Design review of a minibinder against a Hymenobacter SMI1/KNR4 family protein

Target sequence: MKPEIRQQILRLGGRVTAPPVATLPEFLQATTFAHPLYPRRYAEEVLGLDVFYDQNRDLYAANPAAFDEALLLHFFADHELPYGQDFFRNFRFTPFTPDTPDYGELEDLVSPADLHSVVAGTDPLEFICICYSYGFPDHYFVCLSDPAPDNPTVYGTDHEVFFQEITAVGTLENFFSRYLSKEEFLAIAQQHFAARNAAE

Starting binder sequence: GLEEEVKEELRELFKDNPSVTEEDIEKIAKKVKEGLEKGLSADSVVARVQTQIAILKKRNKKLKRLSRPKLRPFLIKLPEIFNKYR

Here is the predicted structure of the unmutated complex.
């Protein structure tokens, strides 16, 4: 795997237990996150910031350092919130491989021939899901037979159309670069709360 | 059991979508049971169910959009239910 991909995963608070020589599926399946991911493009749309601020106004006023710690514990915990969170995944999706749980799932929806107009893999096309997102696209996949396995293409689709409409959305390195680190999230939140507090 | 608890949560999820049949719900609940029998993690099963819901939306043109606030309570509850049987 391209070293910058491991660096991006570590920047985001993830862990990679795979050796440097791991295959693409081994690398992704050895990757874990114990908390959600926050897209850069949704920074101003993290609606839970205002709810958290309103519920913790006394702490914000009395002890800003403790407020910041509580904020990070709340948003970077192993739980789901009803806001613009993304979640790392690493499950296989094998709709065209016999004797797998997914075989036939796409039979009446899309063929391998249709997918080959976008996906640069070899048959049978097999995928690993790497992310569920609140945005559009809301499902992200990597093709396991990608011709550039050290930095594969990421494909996005949406739950309403699924694999009938998929697009290449960048490389795996580029995909991870689109998320905020904990430090970046805190900085954005601090600027938002300061502006809100000044306007009150 | 597992299937019946999952069906109950799916009926709640789709309560405002009468076009979703009991057969649709049974198919999704079977995927959860298959996940248990195959030894899949709760995370893998949740993501697989999300995939099945996306496929259902595609095949059922009368299905109203499942907003994320409606979907998230189900996605939070599902791993809790699944882990009771692991």
């Amino acid at each position: 795997m391209k070293p910058e991909i491991r660096q991006q995963i570590l920047r985001l608070g993830g862990r990679v237990t795979a050796p440097p020589v791991a295959t693409l599926p081994e690398f992704l399946q050895a990757t874990t996150f114990a908390h959600p991911l926050y897209p850069r493009r949704y920074a101003e749309e993290v609606l839970g910031l205002d709810v958290f601020y309103d519920q913790n106004r006394d702490l914000y006023a009395a002890n800003p350092a403790a407020f910041d710690e509580a904020l990070l514990l709340h948003f970077f915990a192993d739980h789901e919130l009803p806001y613009g969170q993304d979640f790392f995944r690493n499950f296989r999706f094998t709709p065209f491989t016999p004797d797998t749980p997914d075989y036939g799932e796409l039979e009446d929806l899309v063929s391998p021939a249709d997918l080959h107009s976008v996906v640069a893999g070899t048959d049978p096309l097999e995928f690993i899901c790497i992310c569920y997102s609140y945005g559009f696209p809301d499902h992200y996949f990597v093709c396991l037979s990608d011709p550039a396995p050290d930095n594969p293409t990421v494909y996005g689709t949406d739950h309403e159309v699924f694999f009938q409409e998929i697009t290449a959305v960048g490389t795996l390195e580029n995909f991870f670069s689109r998320y905020l680190s904990k430090e970046e999230f805190l900085a954005i939140a601090q600027q938002h709360f300061a502006a809100r507090n000044a306007a009150e | 059991g597992l299937e019946e608890e999952v069906k109950e949560e799916l009926r709640e999820l789709f309560k405002d979508n009468p076009s979703v049949t009991e057969e649709d719900i049974e198919k999704i609940a079977k995927k959860v049971k298959e996940g248990l029998e195959k030894g899949l993690s709760a995370d893998s099963v949740v993501a697989r169910v999300q995939t099945q819901i996306a496929i259902l939306k595609k095949r059922n043109k009368k299905l109203k959009r499942l907003s994320r606030p409606k979907l998230r309570p189900f996605l939070i509850k599902l791993p809790e239910i699944f882990n009771k049987y692991r």

The site on this SMI1/KNR4 family protein combines strand residues F91, F93, H139 and F141, a helical stretch from E105 to L109, and loops that include Y134 to P137 and H159 to Q164. Aromatic and aliphatic side chains lie among acidic ones such as E105, D108 and E160. The 86-residue binder meets this surface mainly through helices 3 and 4, with some contact from helix 2. All structures and binding effects described here are computed, and none has been measured. Each round is compared with the parent, the best design up to that point.

The first round changes K to A at position 58, in helix 3, and R to Y at position 68, in helix 4. The pair is predicted to be neutral, and neither change is kept. The binder's K58 lies against target L109 and hydrogen bonds to Q164, whereas alanine offers only nonpolar contact with L109 and V161. Binder R68 hydrogen bonds to the backbone of target Y134 and G135 and forms a salt bridge with D138, while tyrosine hydrogen bonds to E80 and rests on G135. The binder also shifts, bringing its R59 to the backbone of target E107, so gains may be offsetting losses.

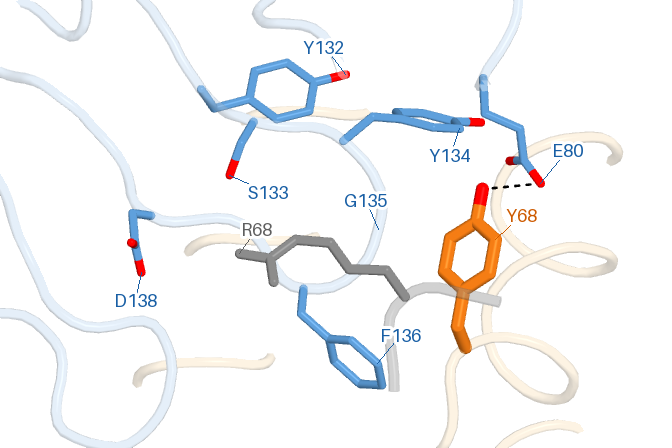
R to Y at position 68 near target E80, Y134, G135 and D138, with the old side chain gray, the new one orange and target residues blue. Dashes in these pictures mark polar contacts in a single prediction; the text follows the consensus of the predictions, so the two can differ.

Next comes R to N at position 48, in helix 3, which the calculation disfavors. The parent's arginine forms a salt bridge with target D102. The variant cannot be placed reliably on the target, so its contacts are unknown, but a short, uncharged asparagine would plausibly lack both the reach and the attraction for this acidic edge.

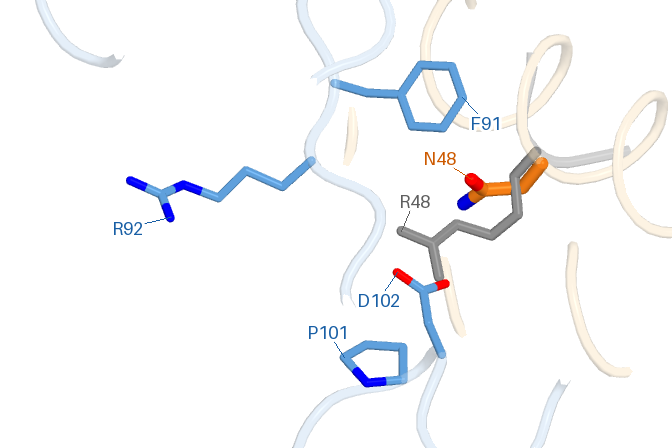
R to N at position 48, with the variant laid onto the parent's pose near target P101 and D102.

Helix 3 then takes Q to K at position 52 together with K to R at position 58. Predicted affinity is lower, and the parent stays. In the parent, Q52 hydrogen bonds to target E105 and K58 to target Q164. Positive side chains might seem suited to such neighbors, but the modelled placement of this variant is too uncertain to interpret, and the round cannot separate the two changes.

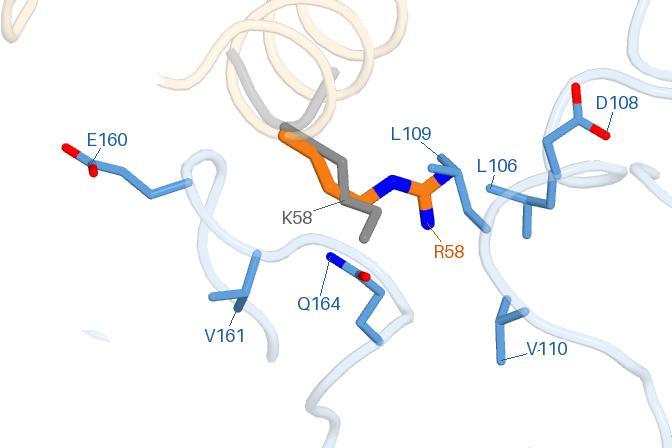
K to R at position 58, with the variant laid onto the parent's pose near target D108, L109 and Q164.

With A to M at position 47, also in helix 3, predicted affinity is much higher, and the variant becomes the parent. Alanine reaches only target F91, while methionine extends to F93, C129 and F162 as well. Its flexible, nonpolar side chain appears to fill an aromatic pocket that a methyl group leaves largely empty. Elsewhere, the binder's R68 gains contact with target F136.

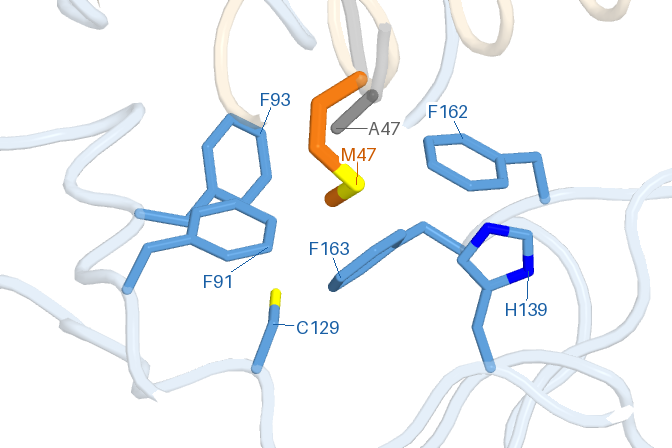
A to M at position 47, with the old binder laid onto the new pose beside target F91, F93, C129 and F162.

Changing D to G at position 43, early in helix 3, is predicted to be deleterious and is dropped. The aspartate pairs with target R89 and sits against F91. Glycine only grazes F91, and the salt bridge between binder R72 and target E80 also disappears. The lost charge pair with R89 is a likely cause, and glycine may loosen the helix too.

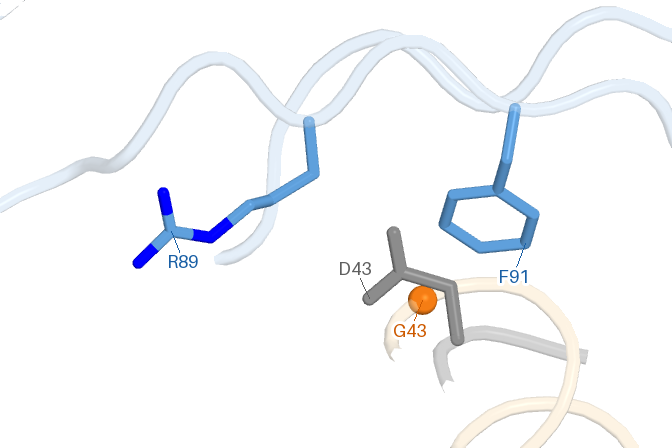
D to G at position 43, beside target R89 and F91.

The following round, V to I at position 20, leaves predicted affinity about the same and is not kept. Neither side chain makes lasting contact with the target from this binder loop, so the extra methylene presumably has little to affect.

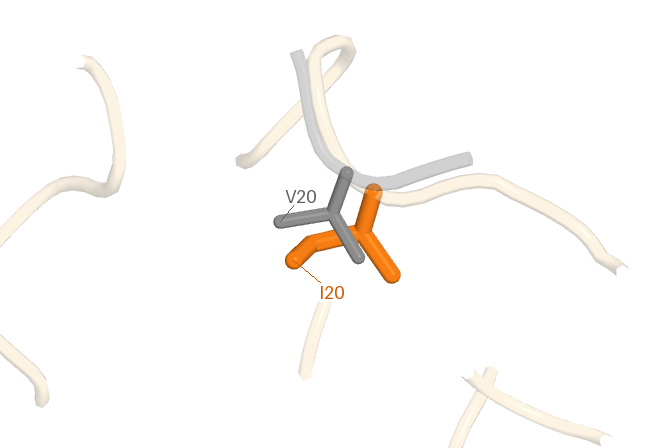
V to I at position 20, with no target residue close enough to be drawn.

In helix 4, L to W at position 75 is favored by the calculation and joins M47 in the parent. Leucine contacts target Y132, whereas tryptophan lies on G135 and P137, where exposed backbone and a proline ring can suit a broad aromatic face. The binder's M47 now reaches target F141, and its Q50 hydrogen bonds to the backbone of P137 and H159. In exchange, binder L40 leaves target P101, and binder L66 loses its backbone hydrogen bonds to H159 and E160. The benefit may come from this resettling as well as from the ring itself.

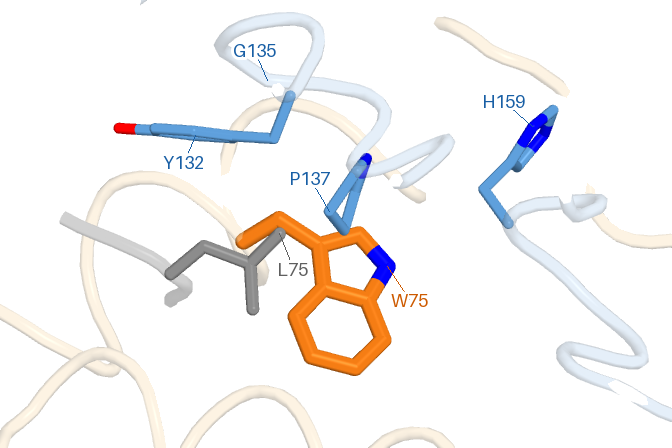
L to W at position 75, near target Y132, G135 and P137.

Back in helix 3, A to Y at position 54 is combined with I to Q at position 55. The calculation strongly disfavors the pair, and both are discarded. Like alanine, tyrosine touches target L109 and V161, and it adds a hydrogen bond to Q164. Glutamine keeps isoleucine's contact with L109 but not with D108, and binder Q50 separates from target H159. Crowding at 54 and added polarity at 55 are both possible causes.

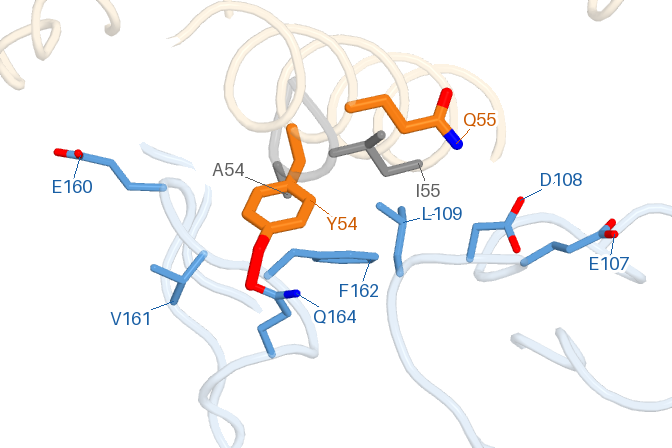
A to Y at position 54 and I to Q at position 55, near target D108, L109, V161 and Q164.

Another round pairs K to N at position 31, in helix 2, with T to L at position 51, in helix 3. Predicted affinity is much lower, so the parent stands. Asparagine gives up the lysine's salt bridge with target E105. Where threonine only brushes target E105, L106, L109 and F162, leucine presses against them and reaches F93. Binder L40 regains target P101, but W75 comes off G135. The lost charge pair or an overfilled space could be responsible, and neither change is tested alone.

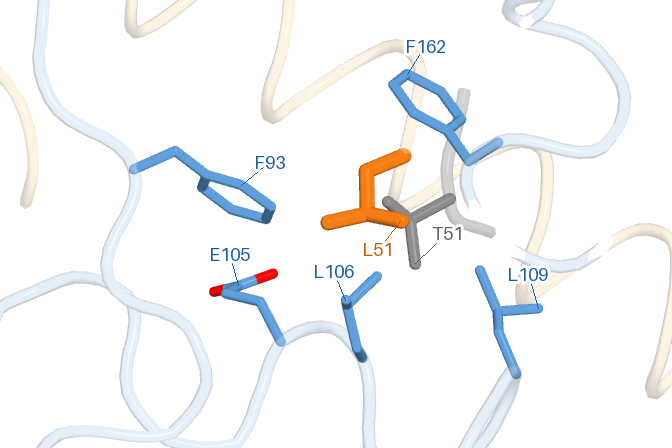
T to L at position 51, among target F93, E105, L106, L109 and F162.

The change of V to I at position 46, in helix 3, is predicted to be neutral, and valine stays. Valine rests on target P137, while isoleucine makes only glancing contact with P137 and H139. The added carbon seems to find no useful space to fill.

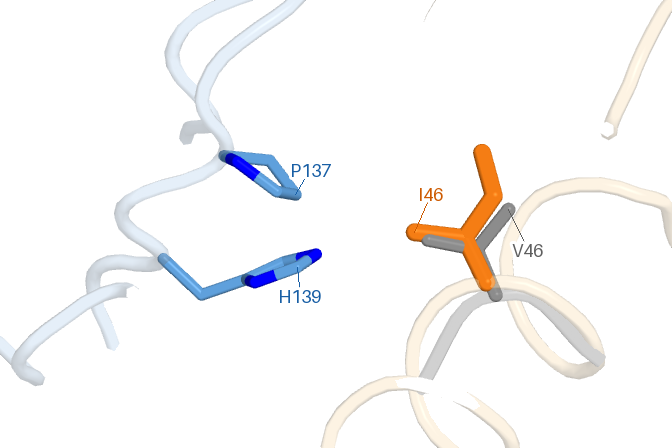
V to I at position 46, beside target P137 and H139.

For I to Y at position 55, predicted affinity falls, and the change is set aside. Isoleucine covers target D108 and L109, but tyrosine touches only D108, and the binder's W75 loses G135. A new salt bridge from binder R48 to target D102 and a hydrogen bond from K58 to the D108 backbone do not compensate. A compact aliphatic side chain probably fits best against L109, a reading that also agrees with the earlier glutamine variant.

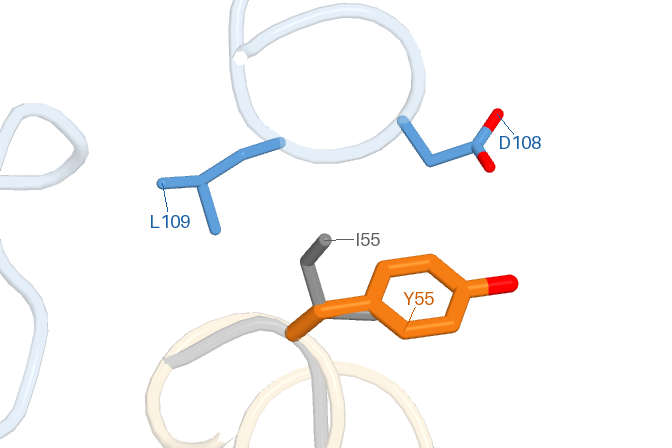
I to Y at position 55, beside target D108 and L109.

Tested alone, A to Y at position 54 is predicted to be strongly deleterious and is not kept. Tyrosine retains alanine's contacts with target L109 and V161 and adds E160. Binder W75 gains target F136, but M47 loses F141. This change is therefore enough to cause a large predicted loss without glutamine at 55. In both variants another part of helix 3 loses contact, suggesting that the ring props the helix out of its preferred seat.

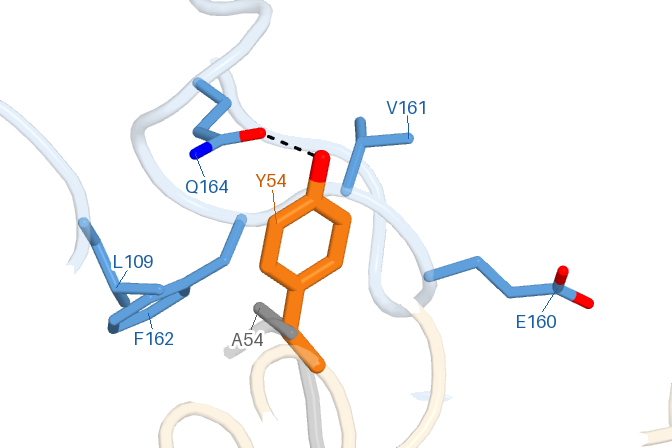
A to Y at position 54, near target L109, E160 and V161.

On its own, K to R at position 58 is disfavored by the calculation, and lysine remains. The lysine now hydrogen bonds to the backbone of target L109. Arginine does the same, adds the D108 backbone and leans on L109, while binder R72 loses target P82. These contacts do not readily explain the result. Since alanine is tolerated in the first round, albeit with another change, bulk may be the difficulty.

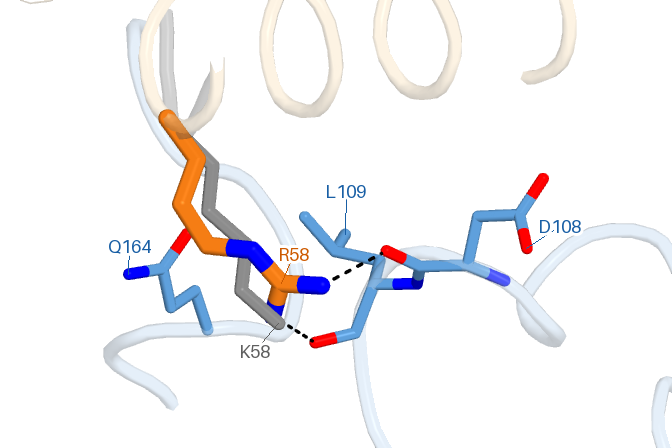
K to R at position 58, near target D108, L109 and Q164.

The next round combines D to P at position 43 with R to I at position 68. Predicted affinity drops sharply, and neither is carried forward. Proline keeps the contact with target F91 but, like glycine, forfeits the salt bridge to R89. Isoleucine touches target F136 as arginine does, and binder R72 again loses P82. The missing aspartate fits both results at 43, although the share due to position 68 is unknown.

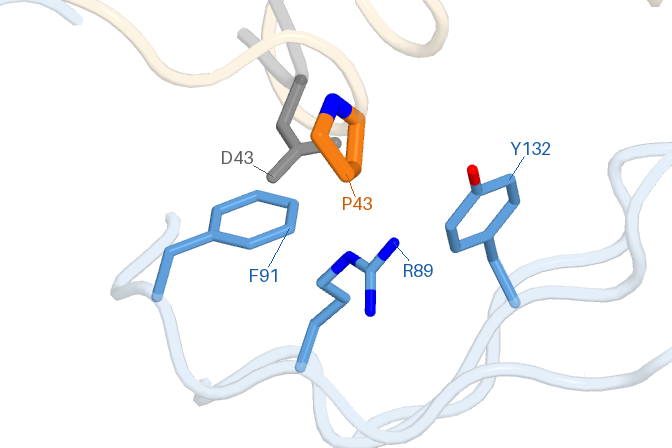
D to P at position 43, near target R89 and F91.

The changes K to E at position 30, in helix 2, and P to L at position 73, in helix 4, are together predicted to be beneficial, and both are kept. Neither position holds a lasting contact with the target before or after. The binder even loses the hydrogen bond from Q50 to target H159, the salt bridge from R65 to E160 and the contact of R72 with P82, so the interface does not account for the gain. Removing a proline might steady helix 4, and glutamate might improve the binder's own charge balance, but neither change can be credited individually.

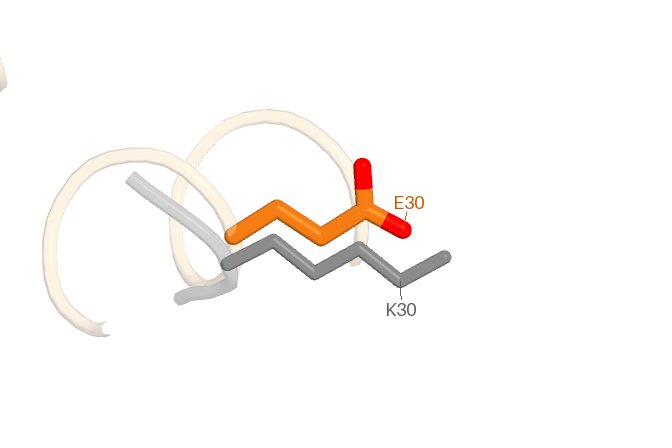
K to E at position 30, with no target residue close enough to be drawn.

The best design overall carries E30, M47, L73 and W75. Its predicted affinity is much higher than that of the starting binder, and its interface is modelled with confidence.

Final binder sequence: GLEEEVKEELRELFKDNPSVTEEDIEKIAEKVKEGLEKGLSADSVVMRVQTQIAILKKRNKKLKRLSRPKLRLFWIKLPEIFNKYR

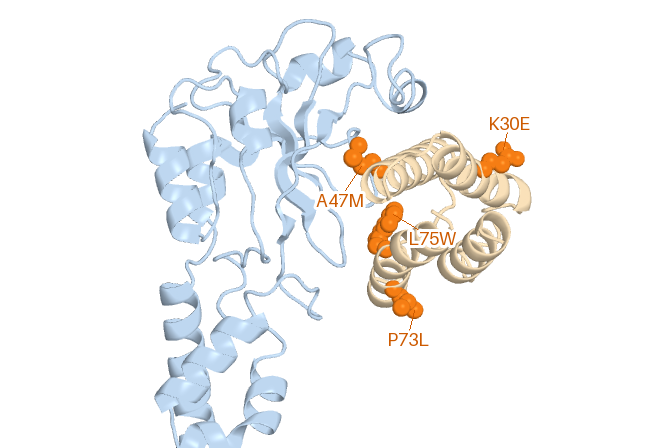
The final complex, with the target pale blue, the binder pale orange and side chains that differ from the start shown as orange spheres.

For this target, the predictions favor a long, flexible nonpolar side chain at binder position 47, where methionine ends up among target F91, F93, H139, F141 and F162, and a broad aromatic at 75 against P137. Beside target L109 and V161, they favor keeping position 54 small and position 55 aliphatic. Around this core they support aspartate at 43 for target R89 and arginine at 48 for the acidic edge at D102 and E105. Lysine at 31, also paired with E105, and threonine at 51 are worth retaining, though the evidence comes from changing them together, as does the support for E30 and L73 away from the interface. The calculations argue against tyrosine at 54 or 55, arginine at 58 and removal of the charges at 43 and 48. Added bulk is favored where there appears to be room, and extra contacts alone do not ensure higher predicted affinity.